Target, a GNAT family N-acetyltransferase from Acetobacterium: MGDIMETIHEGKNKFYIGADEDDPIAQVNFSLENENKIVIEHVYVSRELREQGIGKILVEKMVDYAREEHKKITSRCSYADEILTKNKEYADIYEQQ

Starting antibody Fv (chains numbered sequentially; H: marks heavy, L: light, and target residues have no prefix): VH: EVKLLESGGGLVKPGGSLKLSCTASGITLSIYGMSWVRQIPEKRLEWVASIGSNGNTYYPDSVAGRFTISRDNVRNILYLQMSSLRSEDTALYYCARGTFFNYWGQGTLVTVSS VL: DIVMTQAAFSNPVTLGTSASISCRSTKSISLSDVSSSLYWYLQKPGQSPQLLIYQFFNRFSGVPNRFSSSGSGTDFTLRISRVEAEDVGVYYCAQSYGSTNTFGGGTKLEIK

Co-folded model of the target and the binder:
């Protein structure tokens, strides 16, 4: 788990795993709705990373990022919404749309 | 500059075998997924094999059991071993890098004809 | 298998105006499914395909921002604003799901 977190890289409007920002084997894309709100747009996990909980780890990375930036988080992605809704520890920053 | 160069194409009879190679410069192949994609010159593209950075291989049903993708990480070469070739395997075969095929070679032509 | 369908030719466009290229799939391709991807490629005359858009809307490095992708479900569109002469070629959509990748038949961009 610690090794996976260390392999997550920041890119332009994303966090990703892979050798290259434009060749991710997993990523979470986001945008800013406004200065105070991050929107998770899409989560991708390649077949090489199957069933290892990587999608959840990337969503959790987005939560950490939102807290570091002092912003709220919402999502256009039901995969991310399910994760964010089920963990009450995210209720302070998660704004369901 | 990333360069991918395919070789090993040619004329082969139905039922025959052929091994394609793709050499790479400017990158180390072992850290990327690699694929073979073929194209009939006036027609569609068709994915035929992939090998992940973890070494797992993937094929569509159309070539499964007949084609084998492999690579030599020391020599930095990707291979496609083709066997039991059919006339419908006639195409220009491209080597492509990445999960999303973000770099392509120029292709090598395979013609399967009696 | 998911079939990706494209018209063989776009509606002809005047240089400097916008073009849209449509792609349709036989099954829904969802942004909420972590295993799903949608891609766009350009093959210029005499060249190999080149990546434009990956993962639904991510522009590949070096691709101008006048290229964008939209759509959901079974209908996807590549939009090219301010079409230039160098945009001539065949545009392919592609998808991946699980272990397979499939391409559309390609749409040739025509300039008036």
């Amino acid at each position: 788990m610690g090794d996976i977190m260390e392999t997550i890289h920041e890119g332009k409007n994303k966090f990703y795993i892979g050798a290259d920002e434009d060749d991710p084997i997993a990523q979470v894309n986001f945008s800013l709705e406004n200065e105070n709100k991050i929107v998770i747009e899409h989560v991708y996990v390649s077949r090489e990373l199957r069933e290892q909980g990587i999608g959840k780890i990337l969503v959790e990375k987005m939560v950490d990022y939102a807290r570091e930036e002092h912003k709220k988080i919402t999502s256009r992605c039901s995969y991310a919404d399910e994760i964010l809704t089920k963990n009450k520890e995210y209720a302070d920053i998660y704004e369901q749309q | 500059e990333v360069k991918l160069l395919e070789s090993g194409g040619g004329l082969v009879k139905p039922g025959g075998s052929l091994k394609l190679s793709c050499t790479a410069s400017g990158i180390t192949l072992s850290i990327y997924g690699m694929s073979w994609v073929r194209q009939i010159p006036e027609k569609r593209l068709e994915w035929v094999a992939s090998i992940g950075s973890n070494g797992n291989t993937y094929y569509p049903d159309s070539v499964a059991g007949r084609f084998t993708i492999s690579r030599d990480n020391v020599r930095n070469i990707l291979y496609l071993q083709m066997s039991s070739l059919r006339s419908e395997d006639t195409a220009l075969y491209y080597c492509a890098r990445g999960t999303f095929f973000n770099y392509w070679g120029q292709g090598t032509l395979v013609t399967v004809s009696s | 298998d998911i079939v990706m369908t494209q018209a063989a030719f776009s509606n002809p466009v005047t240089l400097g105006t916008s073009a849209s290229i449509s792609c349709r799939s036989t099954k829904s391709i969802s942004l909420s499914d972590v295993s799903s991807s949608l891609y766009w490629y350009l093959q210029k005359p005499g060249q190999s395909p080149q990546l434009l858009i990956y993962q639904f809307f991510n522009r590949f490095s070096g691709v101008p921002n006048r290229f964008s992708s939209s759509g959901s479900g079974t209908d996807f569109t590549l939009r090219i604003s301010r079409v230039e002469a160098e945009d001539v070629g065949v545009y392919y959509c592609a998808q991946s799901y699980g272990s397979t990748n499939t391409f559309g038949g390609g749409t040739k961009l025509e300039i008036k």

All structures and binding outcomes here are computer predictions, not measurements.

## Candidate 1

With H:Y32E, H:R97A and L:T100V, the design is predicted to bind far worse. H:Y32 in CDR-H1 gives up its packing on A19, H:R97 in CDR-H3 its salt bridge to D20, and CDR-L3 a slight touch on R47. The pose shifts. Adding negative charge and removing positive charge beside an acidic loop is a plausible cause.

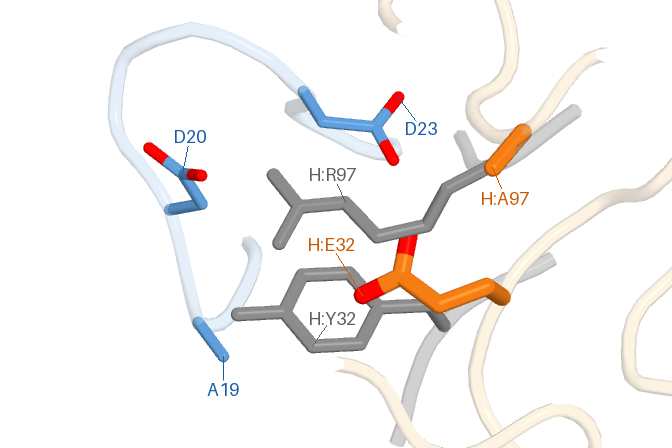
H:Y32E and H:R97A near A19, D20 and D23, with old side chains gray, new ones orange and target residues blue. The close-ups each come from a single predicted structure, whose polar contacts are dashed; some don't hold up in repeat predictions, and the text doesn't count them.

## Candidate 2

L:V34P, in CDR-L1, is predicted to be advantageous. Proline keeps the backbone hydrogen bond to V45 and the packing on Y79, but loses valine's packing on V43 and V45. Elsewhere, H:S53 gains hydrogen bonding to E48. Local contacts do not explain the gain, though proline may stiffen the loop in a useful shape. This becomes the current lead.

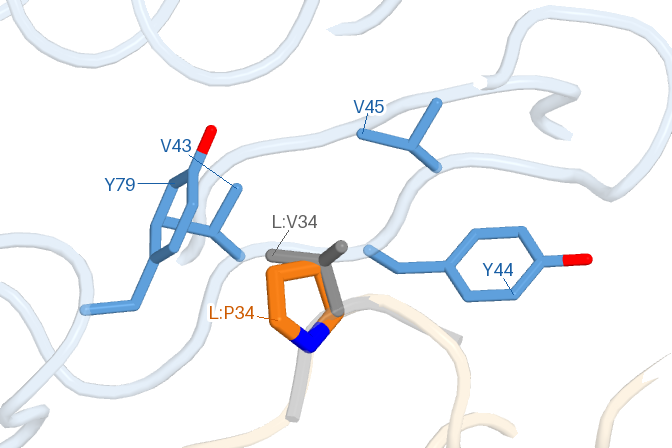
L:V34P beside V43, Y44, V45 and Y79.

## Candidate 3

L:S99D, in CDR-L3, is predicted to be tolerated, with essentially no change. Aspartate keeps the backbone hydrogen bond to R47 and adds a salt bridge to R50. Losing the H:S53 bonds to E48 and the L:G98 bond to R50 may offset this. The current lead stays.

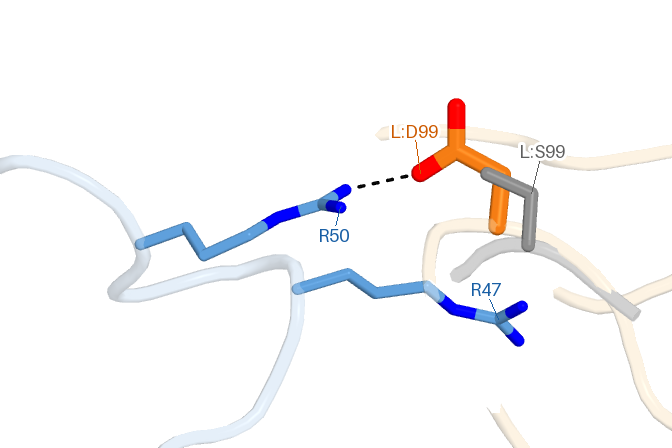
L:S99D with R47 and R50.

## Candidate 4

Combining H:F100S, L:F60A and L:S99D gives a better predicted binder. In CDR-H3, phenylalanine's packing on P24 and Y44 gives way to serine's hydrogen bonds with D23 and the D22 backbone. L:A60 largely withdraws from D22, while neighbouring L:S61 gains a hydrogen bond to it, as H:N102 does to D20. L:D99 again pairs with R50.

Small polar groups seem to suit the acidic loop, but only L:S99D has been tried alone, and it was neutral. All three enter the current lead.

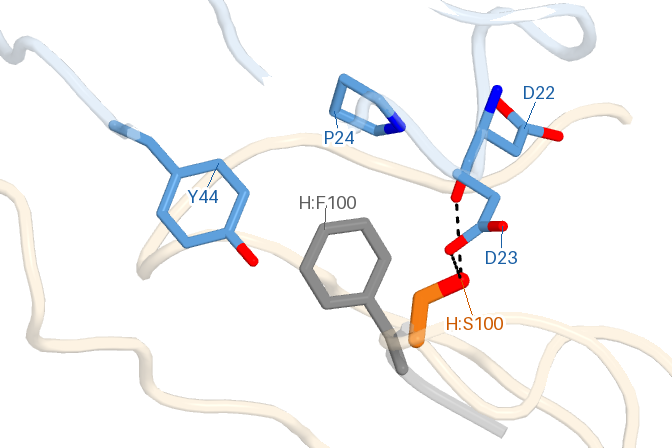
H:F100S among D22, D23, P24 and Y44.

## Candidate 5

The CDR-L1 replacement L:Y39K is predicted to be damaging. Tyrosine only grazes Y44, and lysine makes no lasting contact. L:L31 loses its packing on H42 and L:D99 its bond to R47, despite gains elsewhere, so the ring may support the surrounding loops. L:Y39 is retained.

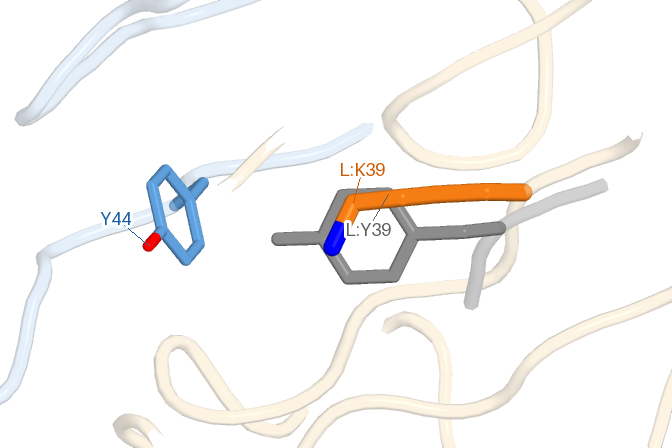
L:Y39K near Y44.

## Candidate 6

H:N56T leaves predicted binding about the same. This CDR-H2 asparagine only brushes E48 and threonine has no steady contact, so little seems to be at stake. The replacement is not kept.

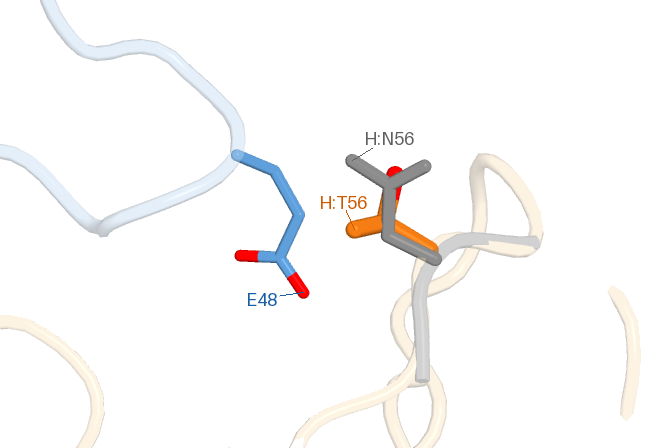
H:N56T near E48.

## Candidate 7

Together, H:N56Q, H:R97Y and L:G98S make a poorer predicted binder. H:Q56 has no lasting contact, and L:S98, like glycine, only skims R47 and R50. Tyrosine cannot form the H:R97 salt bridge to D20, and H:S100 loses hydrogen bonds to D22 and D23, although H:Y32 gains contacts on that loop. The missing arginine is a suspect shared with candidate 1. The current lead stands.

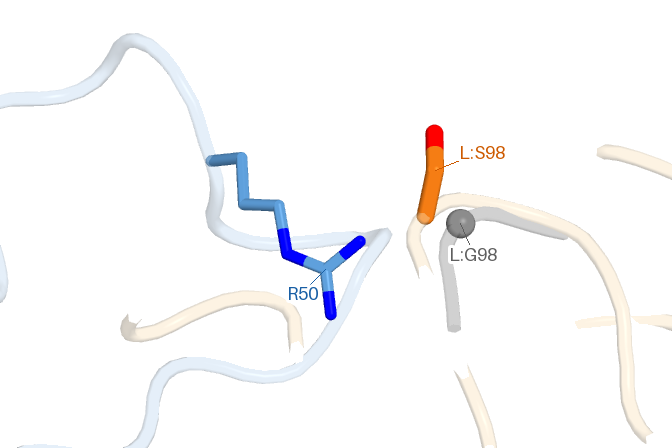
L:G98S beside R50.

## Candidate 8

The set H:Y32R, L:F56L and L:N58D is predicted to bind much worse and is dropped. H:R32 trades packing on A19 for a salt bridge to D23. In CDR-L2, L:D58 extends its hydrogen bonding from N29 to Q27 and H42, but L:L56 loses phenylalanine's packing on H42. L:L31 also loses its bond to H42, and L:F57 its packing on N29. The new polar contacts apparently cannot make up for lost aromatic packing.

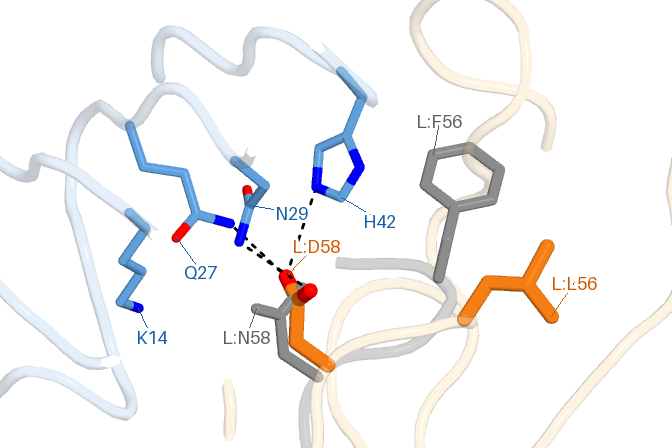
L:N58D and L:F56L with K14, Q27, N29 and H42.

## Candidate 9

On its own, H:S100R is predicted to be severely damaging. Arginine forms a salt bridge with D23, but serine's hydrogen bonds to D22 and D23 disappear, as do those from H:T99 to D23. Complementary charge is not enough here, probably because the long side chain disrupts the close fit of CDR-H3. Serine stays.

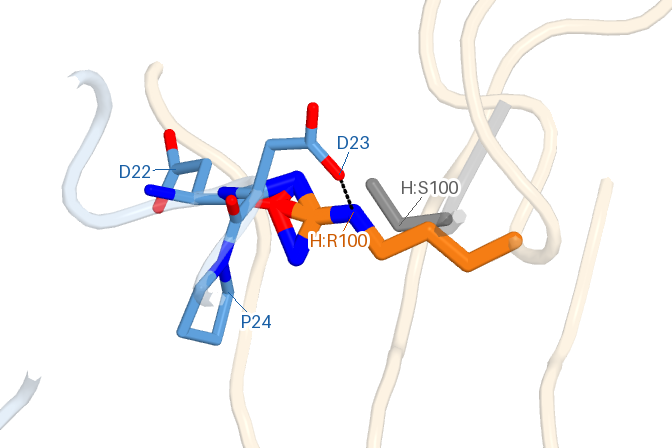
H:S100R against D22, D23 and P24.

## Candidate 10

H:G52P, L:L31I and L:Y54R yield a poorer predicted binder. H:P52 adds packing on E48, and L:I31 preserves leucine's contacts with H42. At framework position L:54, arginine gains a salt bridge to D22 but loses tyrosine's packing on P24 and hydrogen bond to K14. It also puts positive charge near that lysine, so repulsion may contribute. None is carried forward.

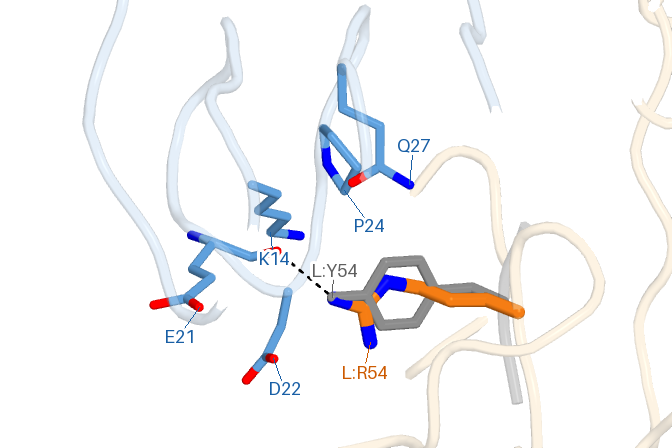
L:Y54R among K14, E21, D22, P24 and Q27.

## Candidate 11

With H:Y32F, H:T99V and L:S32D, the design is predicted to bind better. H:F32 still packs on A19. H:V99 keeps the backbone hydrogen bond to D23 but gives up the side-chain one. In CDR-L1, L:D32 hydrogen-bonds to and packs on S78 as serine did. No new contact explains the gain, and no single replacement can be credited. All three join the current lead.

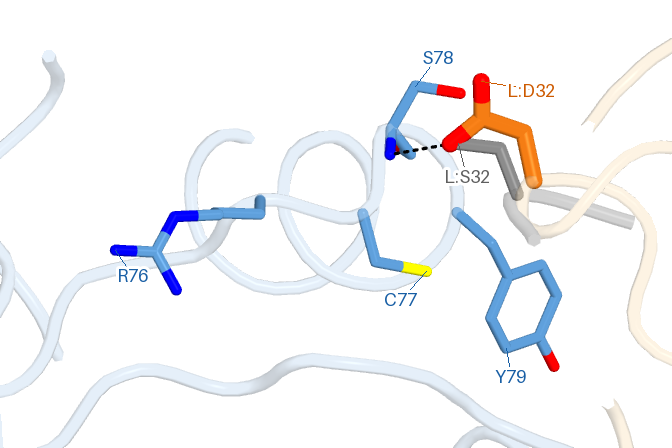
L:S32D beside R76, C77, S78 and Y79.

## Candidate 12

Restoring starting residues through L:D32S, L:P34V and L:D99S is predicted to be damaging. The S78 contacts persist and valine regains packing on V45, but the R50 salt bridge goes, and L:F57 comes off N29 and H42. This agrees with the earlier benefit of proline, without separating it from the aspartates. The current lead keeps all three residues.

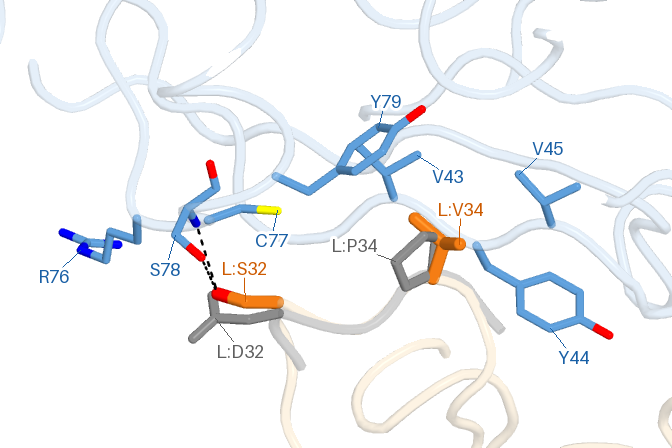
L:P34V and L:D32S with V43 to V45 and R76 to Y79.

## Candidate 13

A design carrying H:V99G, L:S36N and L:S61V is predicted to bind worse. H:G99 retains the backbone bond to D23, and L:N36 remains at the fringe of H42 and Y44. L:V61 swaps serine's side-chain hydrogen bond to D22 for packing, and L:Y54 loses its bond to D22 too. Poorer pairing of that carboxylate, or a more flexible CDR-H3, could be responsible. The current lead is unchanged.

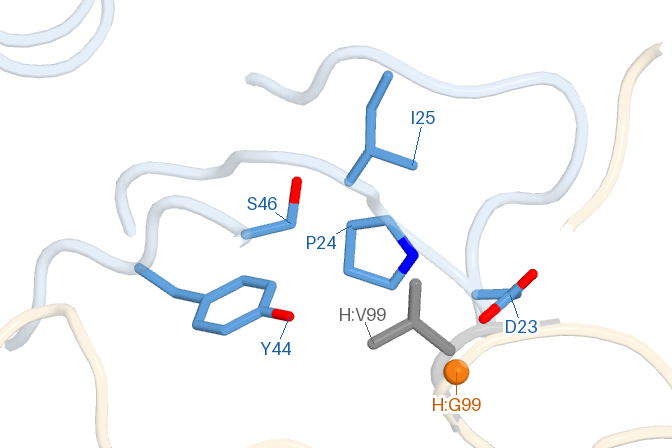
H:V99G near D23, P24, I25, Y44 and S46.

## Candidate 14

L:D32Y, L:F57L and L:S61Y produce a far poorer predicted binder. L:Y32 packs on R76 and C77, abandoning the hydrogen bonds to S78. L:L57 reaches N29 but no longer H42, and L:Y61 keeps only the backbone bond to D22. Each loses a contact, so the cost may be shared. The set is discarded.

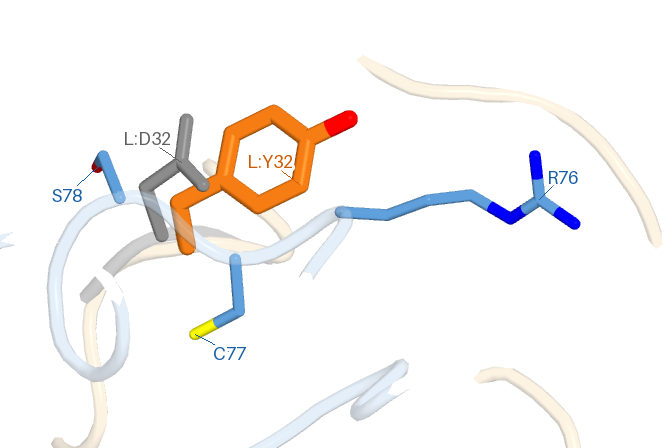
L:D32Y with R76, C77 and S78.

## Candidate 15

The combination H:G98N, H:N102T and L:S61I is predicted to be very damaging. In CDR-H3, H:N98 is as marginal to D23 as glycine was, and H:T102 loses the hydrogen bond to D20. L:I61 packs on D22 in place of serine's side-chain bond. The bond from L:Y54 to D22 and the R50 salt bridge also vanish, while H:R97 gains a salt bridge to D23. Disturbed hydrogen bonding along the acidic loop is a likely cause, and the current lead holds.

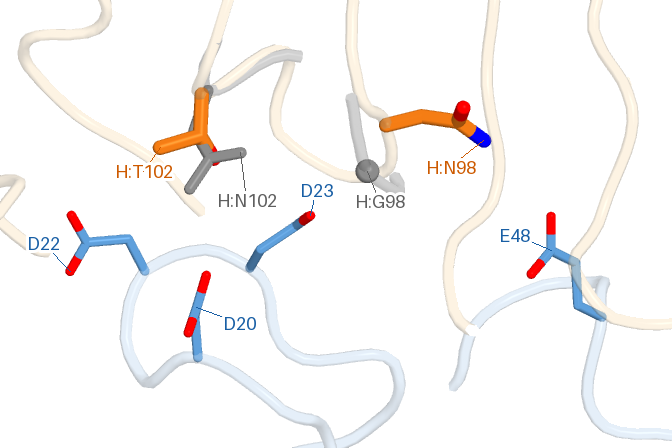
H:N102T and H:G98N with D20, D22, D23 and E48.

## Final design

Candidate 11 is the best overall, predicted to bind far better than the start, with a confidently modelled interface. It carries H:Y32F, H:T99V, H:F100S, L:S32D, L:V34P, L:F60A and L:S99D.

Final sequence: VH: EVKLLESGGGLVKPGGSLKLSCTASGITLSIFGMSWVRQIPEKRLEWVASIGSNGNTYYPDSVAGRFTISRDNVRNILYLQMSSLRSEDTALYYCARGVSFNYWGQGTLVTVSS VL: DIVMTQAAFSNPVTLGTSASISCRSTKSISLDDPSSSLYWYLQKPGQSPQLLIYQFFNRASGVPNRFSSSGSGTDFTLRISRVEAEDVGVYYCAQSYGDTNTFGGGTKLEIK

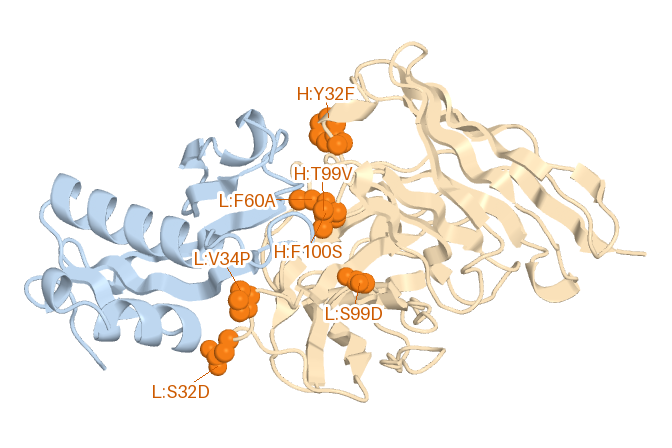
The final complex, with the target pale blue, the binder pale orange and side chains that differ from the start as orange spheres.

## What the predictions favor

Along the acidic loop from D20 to D23, the predictions favor well-placed hydrogen bonds from small polar side chains at H:S100, H:N102 and L:S61, alongside the salt bridge from H:R97 to D20. Aromatic rings complete this patch, with H:F32 on A19 and L:Y54 spanning K14 and E21 to P24.

On the target's strands, they favor phenylalanines at L:56 and L:57 against H42, tyrosine at L:39 near Y44, and proline at L:34, whose backbone pairs with V45. A short hydrogen-bonding side chain at L:32 suits S78. CDR-H2 and L:D99 hold the R47 to R50 loop, although that aspartate is neutral when added alone.

Avoid adding arginine simply because the surface is acidic: at H:32, H:100 and L:54 it forms a salt bridge, yet each design is predicted to bind worse. Also be wary of removing H:R97, shrinking the CDR-L2 rings that touch H42, or placing hydrophobic side chains at L:61. Only L:V34P, L:S99D, L:Y39K, H:N56T and H:S100R were tried singly, so the other preferences are less certain.